User: A binder has to pay for stripping water from a protein surface, and this site mixes aromatic rings with charged and polar groups, each needing a suitable partner. The target is an ECs1072 family phage-associated protein from Enterobacterales, and the binder is a 67-residue minibinder.

Target sequence: MEISLSKYYGLFTNTYNNVLKTLKLEAHEISWRSDKQNYLSERTLNIFKLDLLLFGYKQENDPHRLILKGKNALVSYLVNNKKIPFGDAKNITLADALILLSGELRELKVSDEIMSQLKQGDFNFNDYHSLEFVFQYPGYQDDEWDPDLWDKRLLK

Starting binder: LKGLPPGERERIKREIIEPIWEKLDELLAIYREAVAKRDDLSDDGKEMYVPMFQRKINFIKAELNDL

In silico complex, binder last:
Amino acid sequence: MEISLSKYYGLFTNTYNNVLKTLKLEAHEISWRSDKQNYLSERTLNIFKLDLLLFGYKQENDPHRLILKGKNALVSYLVNNKKIPFGDAKNITLADALILLSGELRELKVSDEIMSQLKQGDFNFNDYHSLEFVFQYPGYQDDEWDPDLWDKRLLK
Amino acid sequence: LKGLPPGERERIKREIIEPIWEKLDELLAIYREAVAKRDDLSDDGKEMYVPMFQRKINFIKAELNDL
Repeated sequence: MEISLSKYYGLFTNTYNNVLKTLKLEAHEISWRSDKQNYLSERTLNIFKLDLLLFGYKQENDPHRLILKGKNALVSYLVNNKKIPFGDAKNITLADALILLSGELRELKVSDEIMSQLKQGDFNFNDYHSLEFVFQYPGYQDDEWDPDLWDKRLLK
Repeated sequence: LKGLPPGERERIKREIIEPIWEKLDELLAIYREAVAKRDDLSDDGKEMYVPMFQRKINFIKAELNDL
């Protein structure tokens, strides 16, 4: 399946809005090219990478989504690729899943074309923000992630 | 606005800045409708241009909020 840059931008934006809502931030509180905007863009990027990883996994292992829909794909990935017991994987939080997958997500390269489209859409991904921002916001919360988003948007 | 008493800052935000935000929301609604009517845009293009414009509107609102 070929996914357009426009669809990638929409998927990222949807997750970004979920992040804002979960953190109780209003869009008008986030200044252009601020450290806050950079932090929120990078926070969103990790969830975007999770979705990218899991969408590829689902396309390879269950293209018709008979079994691996929603959070089931994450559970399956953790059991099969990280050897997490099913009972632990079944109830895993987003925060813990990102911890367990941090190596995979760090190595996952979002194409230059996708990243360029996000930057043209005014998302900022510079490498630095103060540690103050890191401690100002809580760790990842489950409401930041819609595990059905990519299937709903991309599968007709 | 930082140099004004808190009560006066709140009045200006309510009476001047928030009405501007409302006009920006109206502009976004007009833009969304105009994009929807474009026969020369793909469905993917329509789905991209509106969120992109929304982000520009949100940054303008943020700039006004920081006055």

How does this design meet that surface?

Reply: Every structure and outcome here is computed, and none reflects a measured affinity. The binder mainly uses its second helix. Its Met48 and Met52 lie against target Tyr9, its Arg55 and Lys56 meet the target loop around Asp122, and its Phe59 sits by target Trp32. From the first helix, Trp21 reaches target His28. Each trial mutates the incumbent, the best binder so far, and is compared with it.

User: Does Ala62Leu favour predicted binding or disfavour it?

Reply: It strongly disfavours it. Binder Ala62, late in the second helix, rests against target His28, whereas the leucine variant has no reliable placement on the target. A space that suits a methyl group may be too tight for a branched side chain.

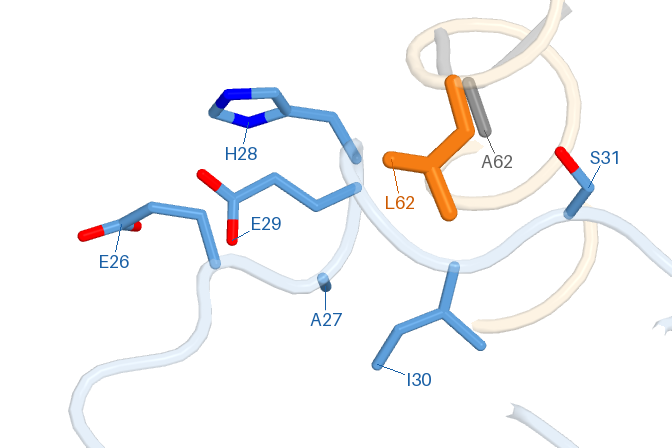
Ala62Leu is laid onto the earlier pose, with the old side chain gray, the new one orange and target residues Glu26 to Ser31 blue. These views use one predicted model apiece and draw its polar contacts as dashes; the text follows the consensus of the predictions, so the two can differ.

User: Claim: the Phe59Val variant is a better predicted binder than the incumbent. Agree or disagree?

Reply: Disagree; it is predicted to bind far worse. Binder Phe59 nestles among target Ser31, Trp32, Gln37 and Asp122. With valine, no dependable complex emerges, probably because its short side chain cannot cover what the flat ring covers.

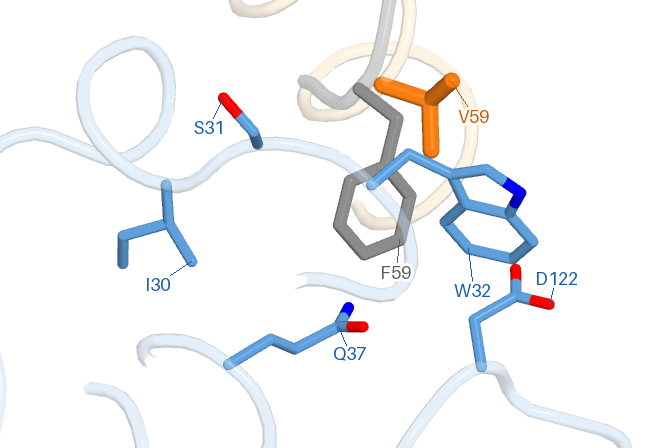
Phe59Val is shown with target Ile30, Ser31, Trp32, Gln37 and Asp122.

User: Say whether Glu47Leu with Ala62Gly raises predicted binding.

Reply: It doesn't; it lowers it sharply. In the incumbent, Glu47 only grazes target Lys7, and Ala62 meets target His28. The variant's position is uncertain. Glycine removes a methyl group and can loosen a helix, while leucine removes a charge, but their effects cannot be separated here.

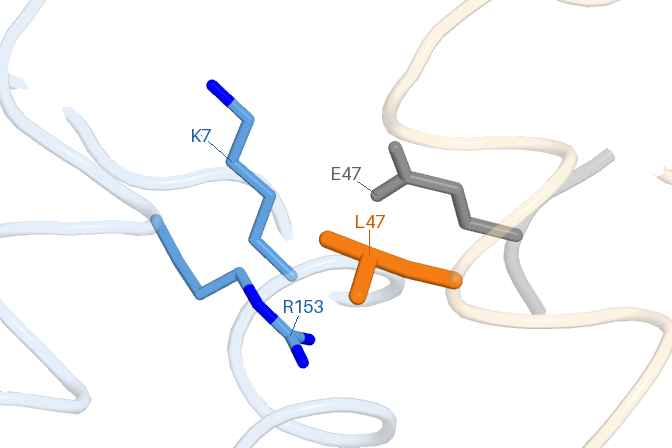
Glu47Leu is shown with target Lys7 and Arg153.

User: Does Phe59Leu with Lys61Ser favour binding or disfavour it?

Reply: The prediction heavily disfavours it. The binder gives up its ring beside target Trp32 and a lysine that brushes target His28, and no clear binding mode remains. Losing the ring is a plausible cause, given the valine result, though Lys61Ser may contribute.

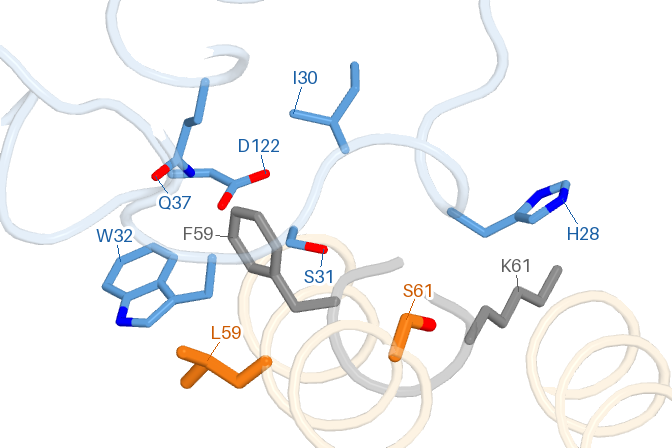
Phe59Leu and Lys61Ser are shown with target residues including His28, Trp32 and Asp122.

User: Claim: Trp21Leu with Ala62Asn makes a better predicted binder. Agree or disagree?

Reply: Disagree; computed binding is much worse. Both original binder residues touch target His28, from different helices, and the variant cannot be placed reliably. Asparagine may crowd that spot, or leucine may be a poor substitute for a ring.

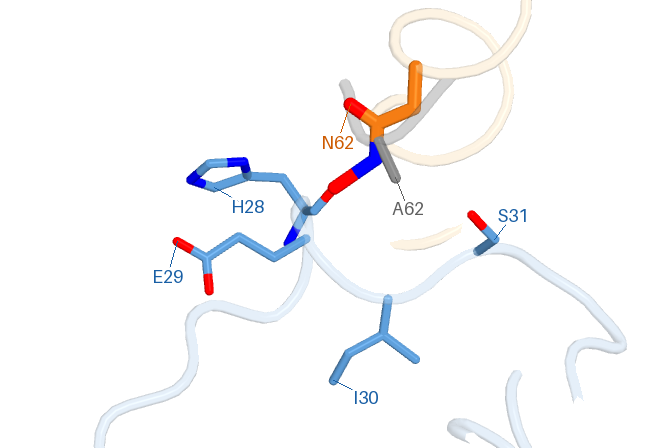
Ala62Asn is shown with target His28, Glu29, Ile30 and Ser31.

User: Say whether Trp21Glu alone raises binding.

Reply: It doesn't; predicted binding falls steeply. A large ring against target His28 becomes a carboxylate, and the new contacts are too uncertain to read. This first-helix position may need hydrophobic bulk, possibly for the binder's own packing.

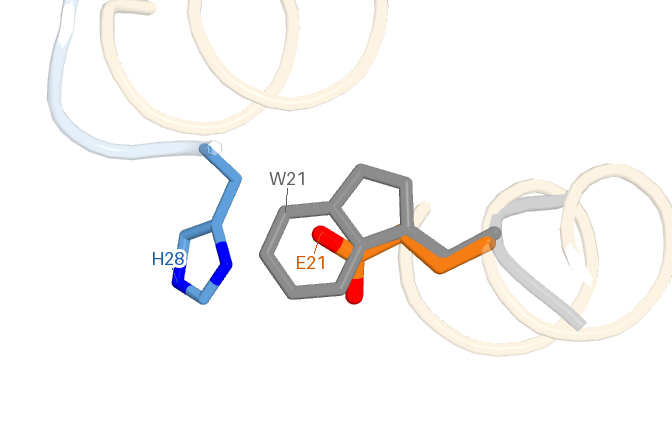
Trp21Glu is laid onto the earlier pose beside target His28.

User: Does Glu47Pro favour modelled binding or disfavour it?

Reply: It disfavours it greatly. Binder Glu47 hardly reaches target Lys7, so that contact does little to explain why the variant lacks a settled pose. Proline has no backbone amide hydrogen and likely disturbs the second helix here.

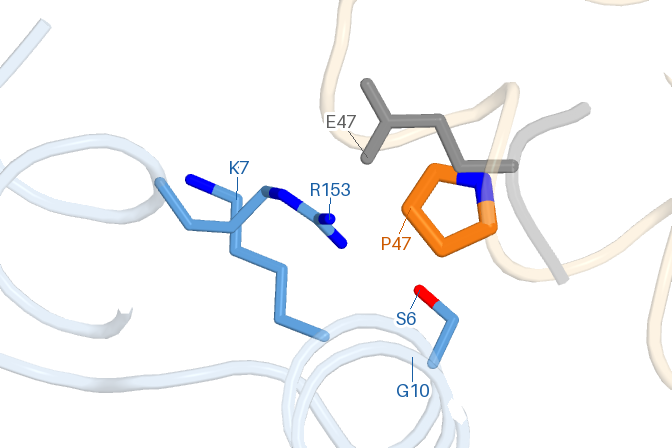
Glu47Pro is shown with target Ser6, Lys7, Gly10 and Arg153.

User: Claim: Arg55Tyr with Lys61Ile beats the incumbent in predicted binding. Agree or disagree?

Reply: Disagree; it is expected to bind far worse. Binder Arg55 hydrogen-bonds to the backbone of target Gly121 and Asp122 and leans on Phe123, while binder Lys61 skims target His28. The variant finds no convincing pose. Tyrosine cannot reproduce arginine's spread of hydrogen-bond donors, which may matter, but neither mutation is isolated.

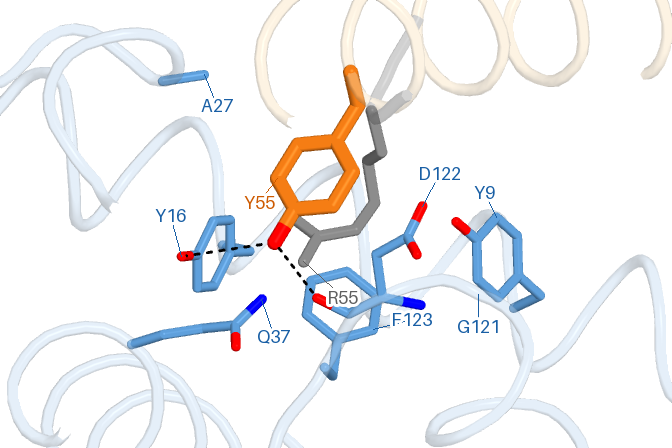
Arg55Tyr is shown with target residues including Gly121, Asp122 and Phe123.

User: Say whether Phe59His raises binding.

Reply: It doesn't; it lowers predicted binding, though less severely than valine. Phenylalanine's fit beside target Trp32 gives way to an uncertain placement. Histidine keeps a flat ring but is smaller and more polar, so it may be a partial substitute.

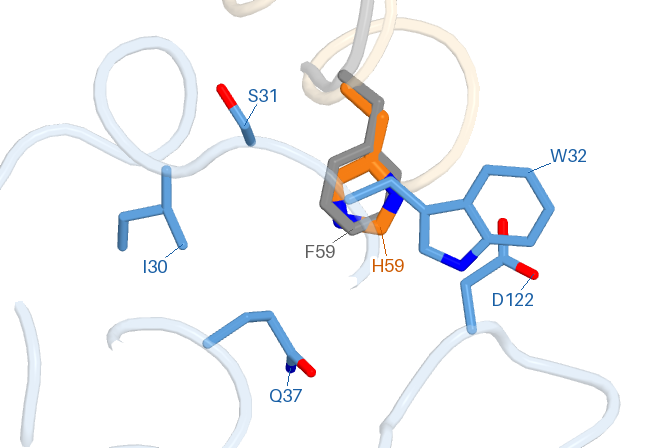
Phe59His is shown with target Ile30, Ser31, Trp32, Gln37 and Asp122.

User: Does Gly45Asp favour predicted binding or disfavour it?

Reply: It favours it, and this variant becomes the incumbent. Binder Gly45, early in the second helix, scarcely meets target Ser6, whereas aspartate hydrogen-bonds to it. A carboxylate is a good acceptor for a serine hydroxyl, and replacing flexible glycine may also steady the helix.

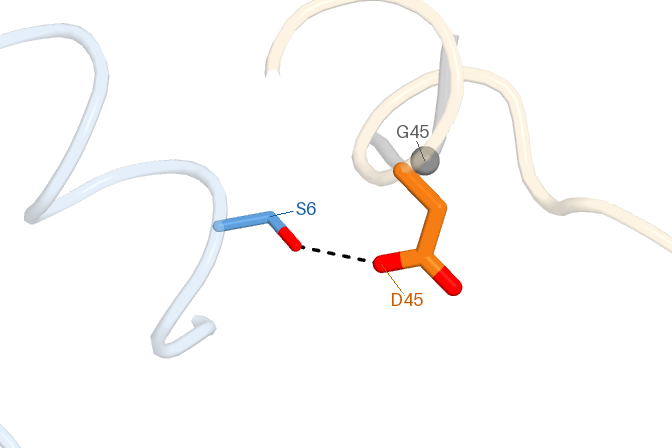
Gly45Asp is shown with target Ser6.

User: Claim: adding Pro51Ala gives a better predicted binder. Agree or disagree?

Reply: Agree, it is modelled to bind better and is carried forward with Asp45. Binder Pro51 lightly touches target Tyr9 and Thr13, and alanine only grazes Tyr9. Elsewhere, binder Met52 gains contact with target Gln120, while binder Asp44 loses its hydrogen bond to target Ser4. Since alanine adds no contact itself, the benefit plausibly comes from a more regular second helix.

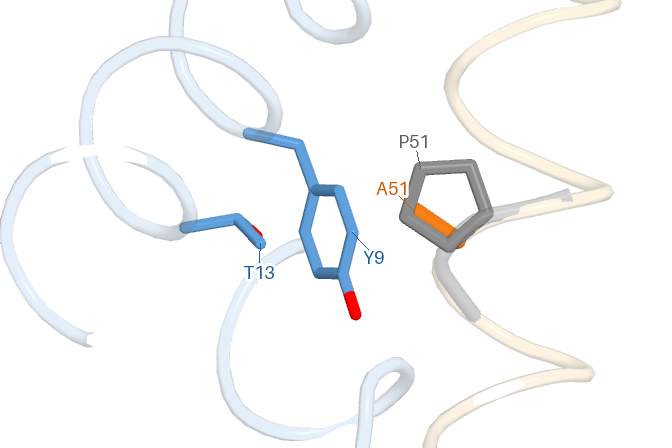
Pro51Ala is shown with target Tyr9 and Thr13.

User: Say whether Trp21Phe with Ala51Leu raises predicted binding.

Reply: It does, and both mutations join the incumbent. Binder Leu51 sits against target Tyr9 and Thr13, a helical surface that alanine hardly reaches. Binder Phe21 gives up tryptophan's contact with target His28 and has no steady target partner. Meanwhile, the backbone of His28 gains hydrogen bonds with binder Asn65 and the backbone of binder Ala62. Leucine may fill a gap, and the smaller ring may let His28 settle closer, but the credit belongs to the pair.

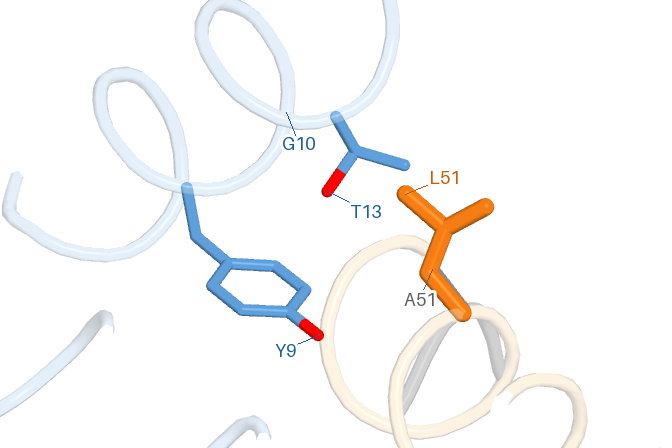
Ala51Leu is shown with target Tyr9, Gly10 and Thr13.

User: Does Phe59Trp favour binding or disfavour it?

Reply: The prediction disfavours it. In this incumbent, Phe59 contacts target Ile30, Ser31, Trp32, Gln37 and Asp122. Tryptophan retains only Trp32 and Asp122, although binder Asp44 regains its bond to target Ser4. The larger ring seems to fit this space less well.

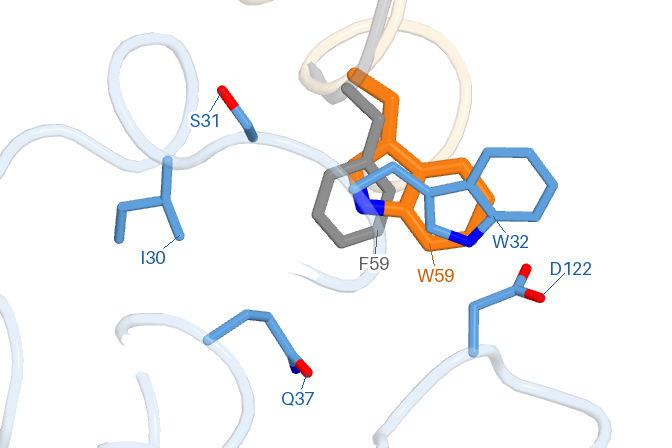
Phe59Trp is shown with target Ile30, Ser31, Trp32, Gln37 and Asp122.

User: Claim: Asp44Asn with Phe59Leu is a better predicted binder than the incumbent. Agree or disagree?

Reply: Disagree; modelled binding is far worse. Binder Asn44 still touches target Lys7 but lacks the charge for aspartate's salt bridge. Binder Leu59 keeps target Trp32 and Asp122 while losing Ile30, Ser31 and Gln37. Either loss could matter, so the value of the salt bridge alone stays unknown.

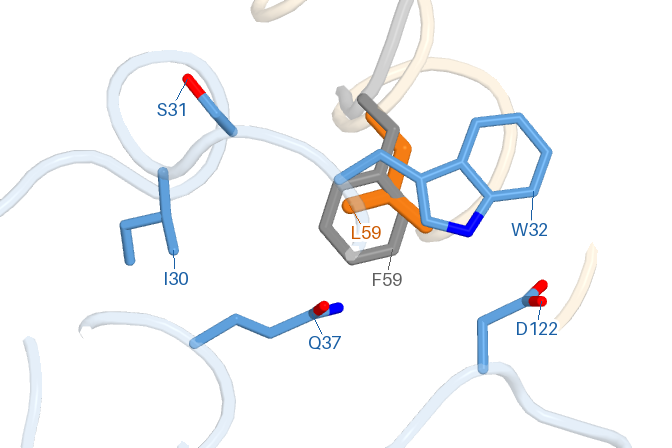
Phe59Leu is shown with target Ile30, Ser31, Trp32, Gln37 and Asp122.

User: Say whether Glu47Asp raises binding.

Reply: It doesn't; predicted binding is about flat, and the incumbent stays. Binder Glu47 now forms a salt bridge with target Arg153, whereas the shorter aspartate holds no lasting contact. That bridge appears to add little, as is common for ion pairs exposed to water.

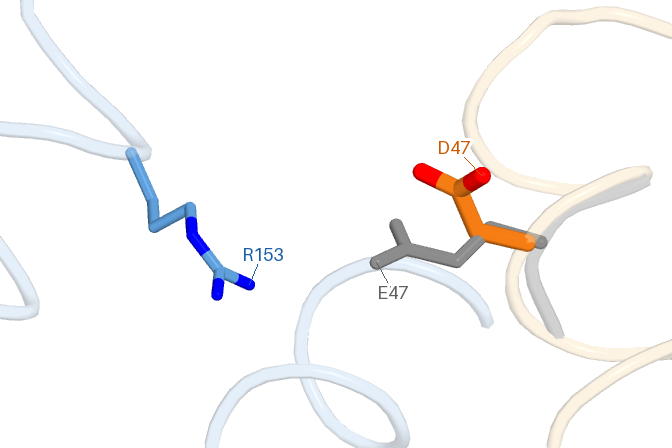
Glu47Asp is shown with target Arg153.

User: Does Glu22Ala favour computed binding or disfavour it?

Reply: Neither, it seems, so it is not kept. This first-helix position has no persistent target contact with either side chain. The bond from binder Asp44 to target Ser4 reappears without evident benefit.

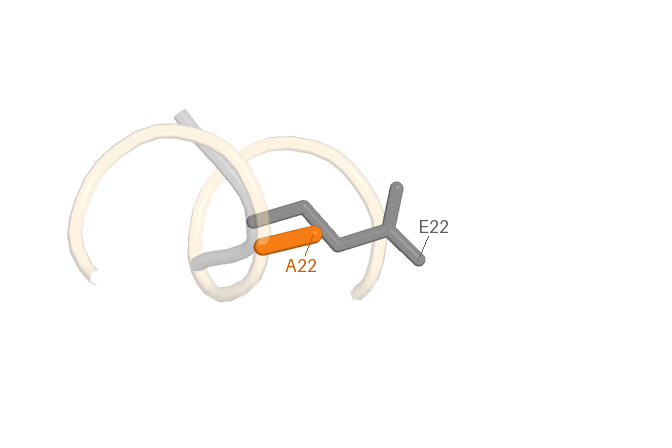
Glu22Ala is shown with no target residue close enough to draw.

User: Claim: Asp44Glu with Arg55Trp makes a better predicted binder. Agree or disagree?

Reply: Disagree; it is predicted to bind far worse, and in a different pose. Binder residue 44 trades its salt bridge with target Lys7 for one with Lys156. Binder Trp55 lies against target Thr13, Tyr16, Leu20 and Ala27 and hydrogen-bonds to Asn17, replacing arginine's hold on target Gly121, Asp122 and Phe123. The new contacts apparently fail to compensate, though either mutation could drive the shift.

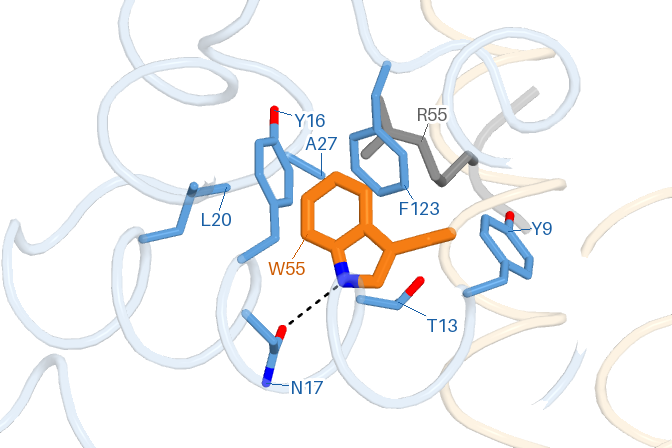
Arg55Trp is shown with target residues including Thr13, Tyr16, Asn17, Leu20 and Ala27.

User: Say whether Met52Gln raises binding.

Reply: It doesn't; expected binding is about equal, so methionine stays. Both side chains rest against target Tyr9 and Gly121, and binder Asp44 again picks up target Ser4. Glutamine is polar but similarly long and flexible, suggesting that reach matters more here than hydrophobicity.

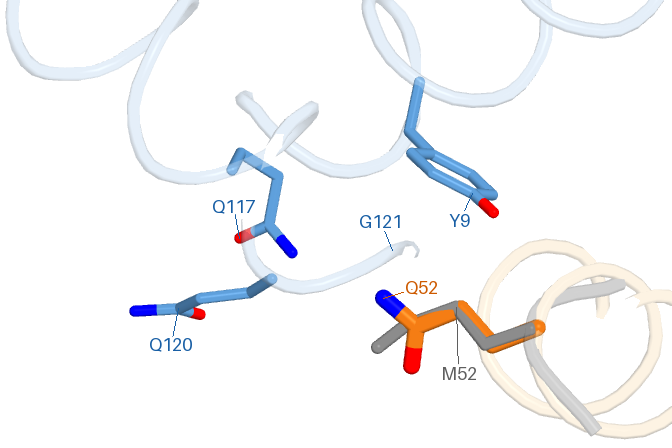
Met52Gln is shown with target Tyr9, Gln117, Gln120 and Gly121.

User: Which design ranks highest overall?

Reply: The one carrying Trp21Phe, Gly45Asp and Pro51Leu, which is predicted to bind far better than the start.

Its sequence: LKGLPPGERERIKREIIEPIFEKLDELLAIYREAVAKRDDLSDDDKEMYVLMFQRKINFIKAELNDL

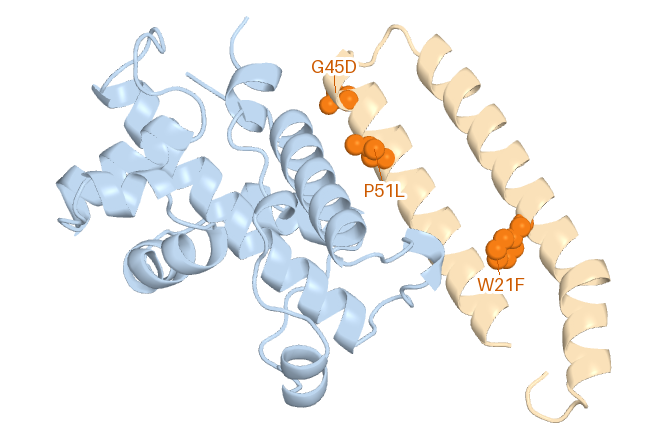
The final complex is shown with the target pale blue, the binder pale orange and side chains that differ from the start as orange spheres.

User: What does this target want from a binder?

Reply: The predictions favour an interface carried by the binder's second helix. The clearest preference is phenylalanine at 59, against target Trp32 and its neighbours, where smaller, more polar and larger replacements all fare worse. They also favour aspartate at 45 for target Ser6, alanine at 62 beside target His28, and a helix-friendly residue at 51. Leucine there reaches target Tyr9 and Thr13, and ranks highest in combination with binder Phe21.

Binder Arg55, bonded to the target's loop backbone, and Asp44, paired with target Lys7, look worth keeping, though that evidence comes from paired mutations. Binder Met48 by target Tyr9 and binder Lys56 by target Asp122 also line the modelled interface, but are untested. There is some latitude for glutamine at 52, aspartate at 47 and alanine at 22.

The predictions argue against proline at binder positions 47 and 51, leucine's bulk at 62, a negative charge at 21 and, more tentatively, aromatic replacements for Arg55.